Student: Which surface of the bacterial enzyme 3-dehydroquinate dehydratase does this 70-residue minibinder cover?

Target: MHIKIINGANLNFLGIREPHIYGNTSLVDLENTISEHANKTQTDVSFFQSNVEGEIINCIQECYHQKIDGIIINPGAFTHYSYAISDAIKSVAIPIVEVHISNIYTREEFRRHSVTANACVGAITGLGMAGYILALDYFKLM

Starting binder: DERRLRAIAAVILEALEDFDRLIRKGPDRLRIVPGGYTIIFDFRSRRIYVFDDKGELEAVVIFKRPIRED

A model of the two together, with the target as the first chain:
């Protein structure tokens, strides 16, 4: 089983900005933690991060062509307004789980709305880095 | 703090592994209070709510599809 982890806007700054919200773990530290868990559970993982909406869309579509089994996506701020990413998620026959490090439902009003999660088979918000691990394990239950 | 969130995620995963049985034969809601935190499983809405030790909502987990087929 091969799962793609896609991290969107500003997630390349994980561990740098707003550590009281996102913690001190870098994107590389997160990727290493996910990879270690995946190795123990005989799951292949690959990673992609972009601040560019269109690159995220292209990555989702490439997952379809490569026959990737599942996607874990944290769209960053695109969560709240990118109907283009939402449409990309709907257009591929790949189960997709949305993840957010912080609890988006207790932050600013515009953050309480996800236009992308409705297209996903699940959503996890507020479990920090553990949300990615839970998402990975969720695919194994399918 | 990350260790705590990993422990909460593990409790959630355990319930998800038994999800079909819990939906068919279990209550509409299940409340678990590990270490002063409250986890509420709402099986009708397929939502899991995590409240911290101050009673504030810390996490939400949504699963829309069956996790296991018989």
């Amino acid at each position: 089983m091969h799962i793609k982890i896609i991290n969107g806007a500003n997630l390349n700054f994980l561990g740098i900005r707003e550590p009281h919200i996102y913690g001190n773990t870098s994107l590389v530290d997160l990727e290493n933690t996910i990879s270690e868990h995946a190795n123990k559970t005989q799951t292949d993982v690959s990673f992609f991060q972009s601040n560019v909406e269109g690159e995220i869309i292209n990555c989702i579509q490439e997952c379809y062509h490569q026959k990737i089994d599942g996607i874990i996506i944290n769209p960053g701020a695109f969560t709240h307004y990118s109907y283009a990413i939402s449409d990309a998620i709907k257009s591929v026959a790949i189960p997709i789980v949305e993840v957010h490090i912080s609890n988006i439902y207790t932050r600013e009003e515009f953050r309480r709305h996800s236009v992308t999660a409705n297209a996903c088979v699940g959503a996890i918000t507020g479990l920090g880095m553990a949300g990615y691990i839970l998402a990975l394990d969720y695919f194994k239950l399918m | 703090d990350e260790r705590r969130l990993r422990a909460i995620a593990a409790v959630i995963l355990e319930a998800l592994e038994d999800f079909d049985r819990l939906i068919r034969k279990g209550p509409d809601r299940l409340r678990i209070v590990p270490g002063g935190y409250t986890i509420i499983f709402d099986f009708r809405s397929r939502r899991i709510y995590v409240f911290d030790d101050k009673g504030e909502l810390e996490a939400v987990v949504i699963f829309k599809r069956p996790i296991r087929e018989d």

Tutor: It covers the target's G122–T125 strand, neighbouring loops and the helix carrying L134 and Y138. The binder's fourth strand pairs with that strand, while its first helix lies against the target's helix. Every structure here, and every gain, loss or tie, is computed rather than measured. Changes are made in the parent, the best binder so far.

Student: Does I39V with I67L reduce affinity?

Tutor: No, predicted affinity seems steady, and the parent stays. Binder position 39, on the second strand, has no stable target contact either way. Loop residue 67 keeps the target's Y138 but loses L141, apparently at little cost.

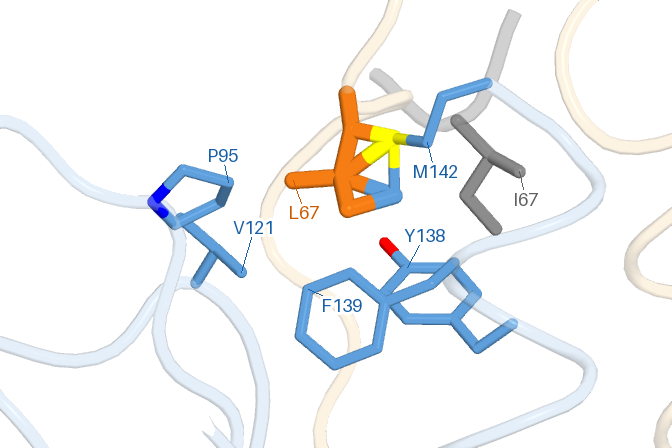
I67L near the target's Y138 and M142, with the old binder laid onto the new pose: old side chain gray, new orange, target residues blue. Each close-up shows one of several predicted models, with close polar atoms joined by dashes; a bond that most other predictions lack is treated as absent in the text.

Student: If built, would I12P, L57P and K64R together beat the parent?

Tutor: Probably not; they fall far short, with no reliable binding arrangement predicted. In the parent, I12 meets the target's L134, while loop residues L57 and K64 hydrogen-bond near N103 and V121. Proline lacks a backbone NH and may disrupt the helix or loop.

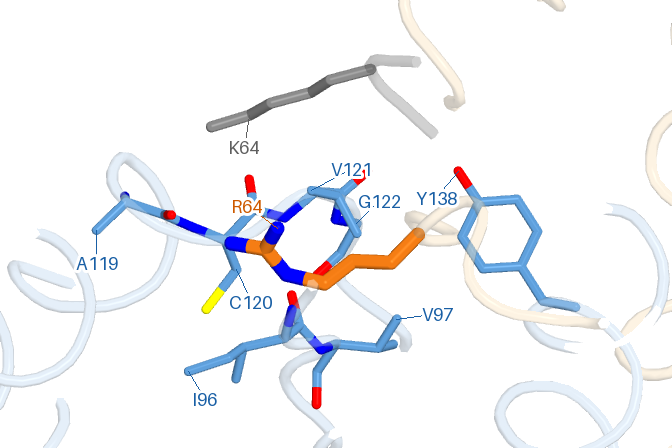
K64R near the target's C120 and V121, with the variant laid onto the parent's pose.

Student: I need at least the parent's affinity. Does L16M with K64R clear that bar?

Tutor: Yes, it is predicted to match the parent, which stays. Helix residue 16, previously marginal, reaches the target's Y138. Arginine keeps lysine's bonds to the target's A117, C120 and V121 backbone, so either long, positive side chain seems to suit that pocket.

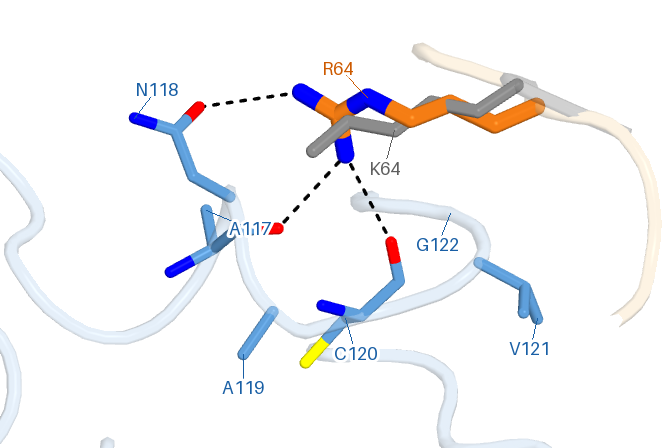
K64R beside the target's A117, N118, C120 and V121.

Student: Is binding preserved, improved or reduced following L5V, I8V and A59G?

Tutor: Greatly reduced, by prediction. Helix positions 5 and 8 meet the target's L127 much as before, but strand residue 59 loses its snug fit against G126 and L127. Removing alanine's methyl may leave a gap and make the strand floppier.

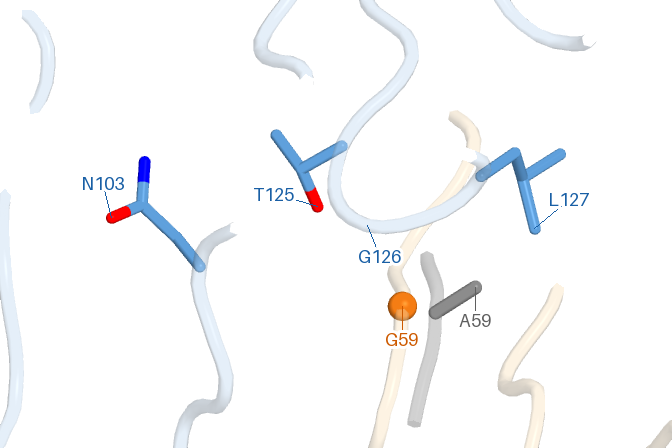
A59G beside the target's G126 and L127.

Student: Would you expect E2F, L16W and R65T to loosen the binder's hold?

Tutor: Yes, the modelled hold loosens. F2 reaches the target's T33 but cannot make glutamate's hydrogen bonds to the M129 and A130 backbone. W16 gains Y138 and L141 as the binder's I67 loses them, and loop residue 65 loses its faint contact. The added bulk apparently doesn't compensate.

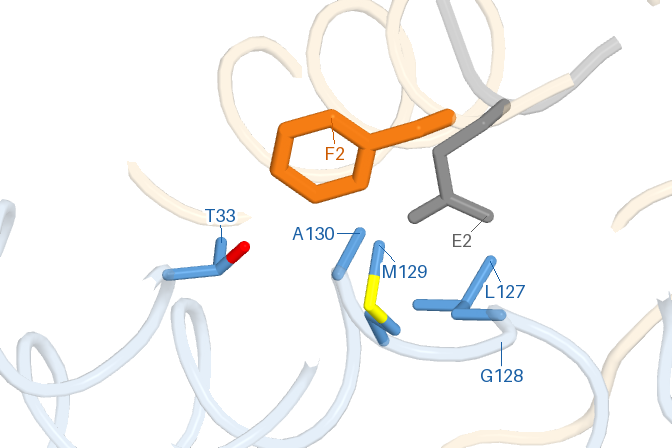
E2F near the target's T33, M129 and A130.

Student: Could you check whether V61F, I62H and R65V give the target a stronger partner?

Tutor: No, a much weaker one is predicted. F61 adds the target's A123 and Y138 to valine's I124 and L134, but may crowd the paired strands. H62 keeps the backbone bond to A123 while losing isoleucine's nonpolar contact there. V65 only grazes Y138.

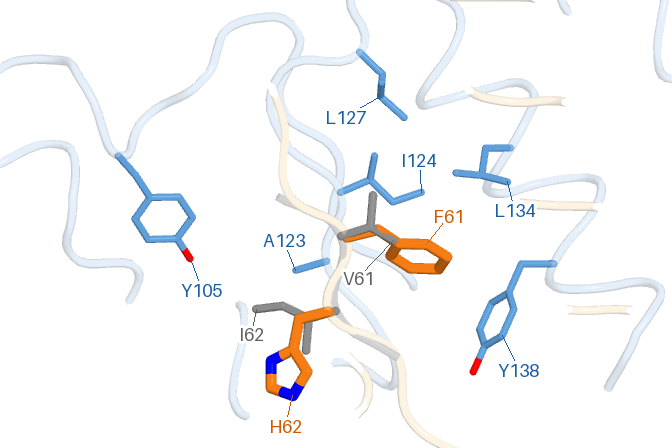
V61F and I62H near the target's A123, I124, L134 and Y138.

Student: Do I12L, L16F and V60M reduce affinity?

Tutor: Yes, predicted affinity drops sharply. L12 retains the target's L134. F16 reaches L134 and Y138, while the binder's F63 loses Y138. M60 keeps Y105 and the backbone bond to T125, but no longer nestles against T125. Valine's compact, branched shape may suit this strand better.

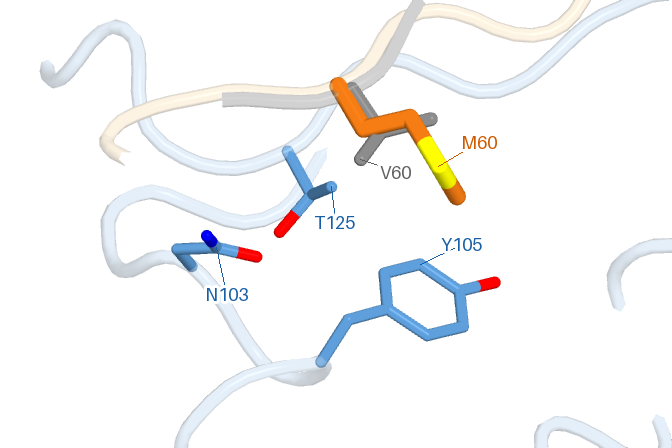
V60M beside the target's Y105 and T125.

Student: Would a binder with A9L and A59G beat the parent?

Tutor: Probably not; it is expected to fall far short. L9 reaches the target's A130, I133 and L134, but the binder's E2, L5 and R6 lose packing, suggesting a displaced helix. G59 again only skims G126 and L127. Both designs with this glycine fare badly, though neither isolates it.

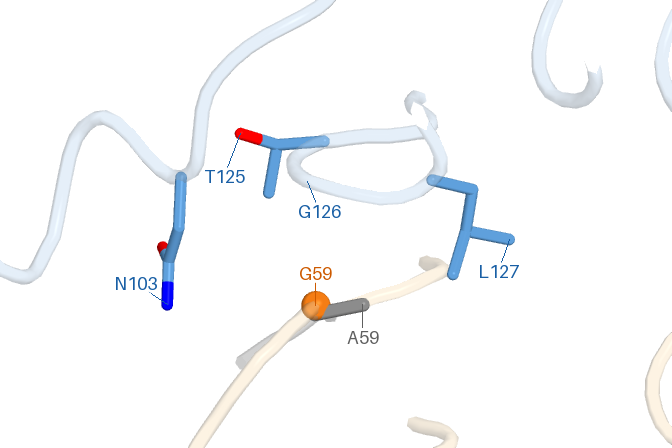
A59G near the target's N103, G126 and L127.

Student: Is L5M with A9L at least as good as the parent?

Tutor: No, it falls short in the predictions. M5 keeps the target's L127 and adds A130; L9 presses against A130 and L134. Yet the binder's E2, R6 and L13 lose packing. Leucine at 9 may be propping the helices apart where alanine lets them sit close.

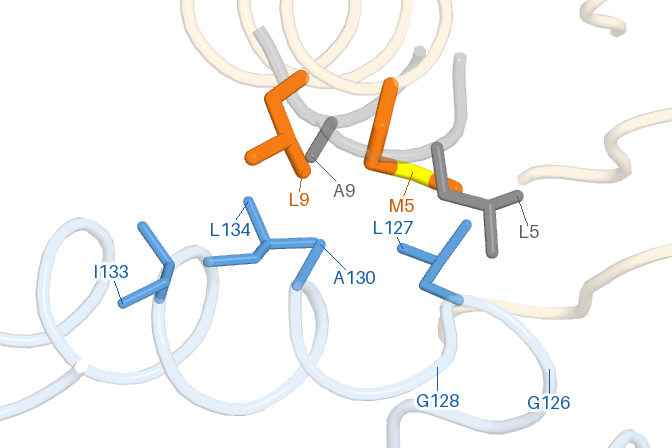
L5M and A9L near the target's L127, A130 and L134.

Student: Is binding preserved, improved or reduced by E2M, F63I and R68K?

Tutor: Preserved, by prediction, so the parent stays. M2 lies against the target's M129 and A130 without glutamate's hydrogen bonds. Strand residue 63 now only brushes Y138, and loop residue 68 remains peripheral. A new backbone bond between the binder's R65 and the target's V121 may offset the losses.

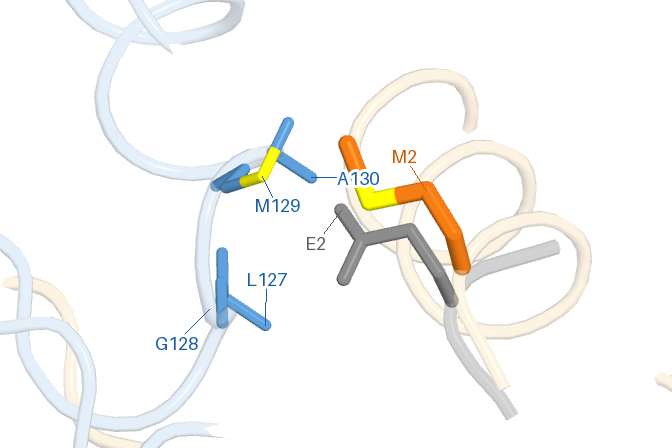
E2M beside the target's M129 and A130.

Student: Would you expect I12N with L57M to loosen the hold?

Tutor: Yes, severely; the prediction finds no dependable placement for the binder. The parent's I12 rests against the target's L134, and L57 against T106. Methionine stays nonpolar, so polar asparagine facing L134 is the likelier cause, though that is an inference.

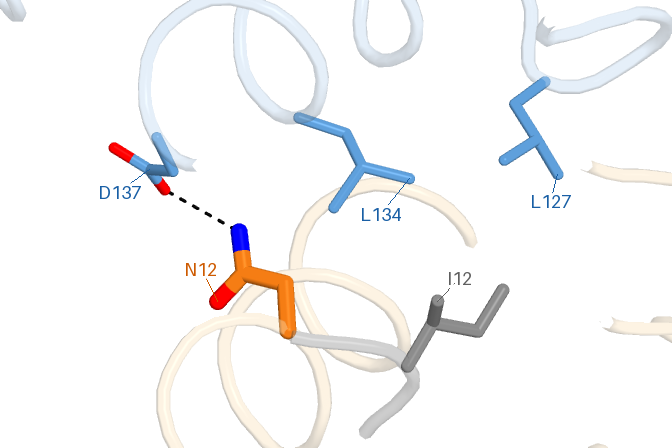
I12N near the target's L127, L134 and D137.

Student: Does I8R with F63L give the target a stronger partner?

Tutor: No, a weaker one is predicted. Position 8 still only grazes the target's L127, and L63 meets Y138 as phenylalanine does. The contacts don't explain this loss.

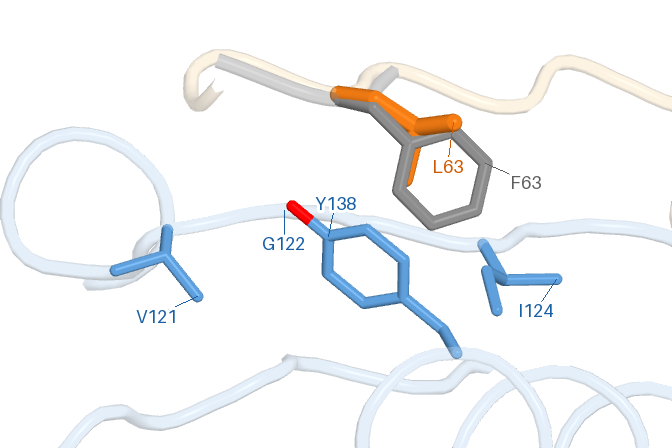
F63L near the target's I124 and Y138.

Student: Do E2I, V61L and I62Y reduce affinity?

Tutor: Yes, computed affinity decreases. I2 retains the target's M129 but loses glutamate's hydrogen bonds. L61 keeps I124 and trades L134 for L127. Y62, like histidine earlier, maintains the backbone pairing without isoleucine's fit against A123. Rings may suit that position poorly.

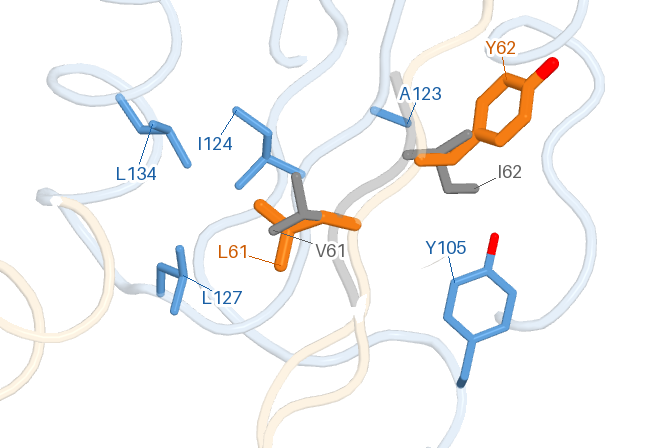
V61L and I62Y near the target's A123, I124 and L127.

Student: If built, would L5N with F63I beat the parent?

Tutor: Most likely, yes; with better predicted binding, it becomes the parent. N5 stays against the target's L127, and its amide adds a hydrogen bond to that residue's backbone, which leucine cannot make. I63 keeps Y138. The binder's R65 gains Y138 and a backbone bond to V121, while I67 loses Y138 and K64's bonds shift. That R65 bond appears in both F63I designs, so the changes may cooperate.

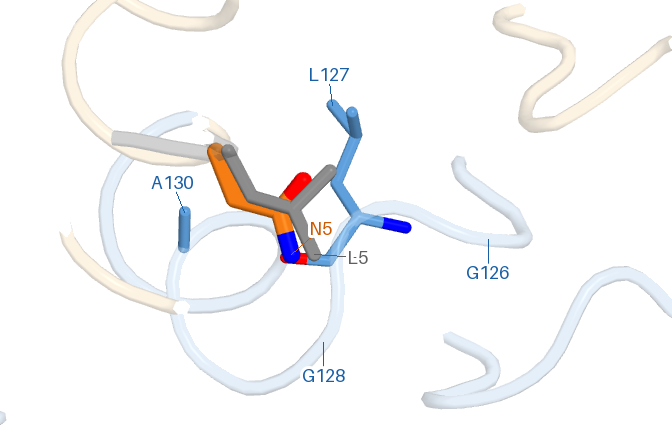
L5N beside the target's G126, L127 and G128.

Student: I need to match this new parent. Does V60I with V61L clear that bar?

Tutor: No, it is predicted to fall short. I60 keeps the target's Y105 and the backbone bond to T125 but, like methionine, loses the close fit against T125. L61 adds L127 to I124. Even modest enlargement seems to suit this stretch of strand poorly.

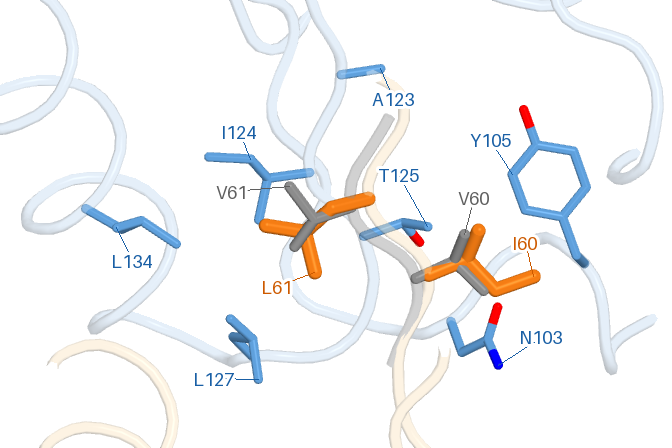
V60I and V61L near the target's Y105, I124, T125 and L127.

Student: Is binding preserved, improved or reduced following K64R, P66K and I67L?

Tutor: Improved, by prediction, and all three carry forward. R64 keeps the backbone pairing with the target's V121, rests against N118 and hydrogen-bonds to A117's backbone instead of to N118. Loop positions 66 and 67 have no stable target contact before or after. Removing proline may let the loop settle, but K64R and I67L each appear in earlier ties, so no single change earns the credit.

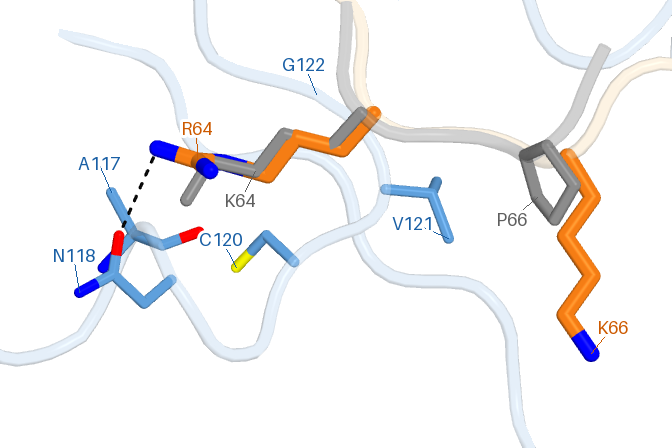
K64R and P66K near the target's A117, N118 and V121.

Student: Which design is best overall, and what does this target want?

Tutor: That last one, carrying L5N, F63I, K64R, P66K and I67L. It has a confidently modelled interface and is predicted to bind better than the start.

Final binder: DERRNRAIAAVILEALEDFDRLIRKGPDRLRIVPGGYTIIFDFRSRRIYVFDDKGELEAVVIIRRKLRED

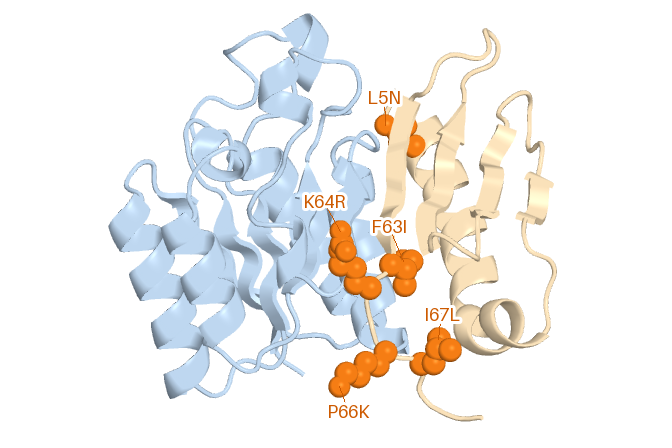
The whole final complex, with the target pale blue, the binder pale orange and side chains that differ from the start as orange spheres.

Tutor: The predictions favor a binder strand and loop that pair with the backbone of the target's T125, A123 and V121. The strand's side chains are best kept compact and nonpolar: A59 against the target's G126 and L127, V60 against Y105 and T125, V61 against I124, I62 against A123 and I63 against Y138. Position 64 suits a long, positive side chain reaching toward the target's A117 and N118.

On the binder's helix, they favor nonpolar I12 and L13 against the target's L134, a small residue at 9, and asparagine at 5 bonding to the target's L127 backbone. E2 bonds to the target's M129 and A130 backbone, though a design with methionine there ties.

Although the changes come in groups, the predictions argue against proline or asparagine at binder position 12, glycine at 59, and larger side chains at 9 or 60–62. Extra contacts from added bulk often come with losses elsewhere.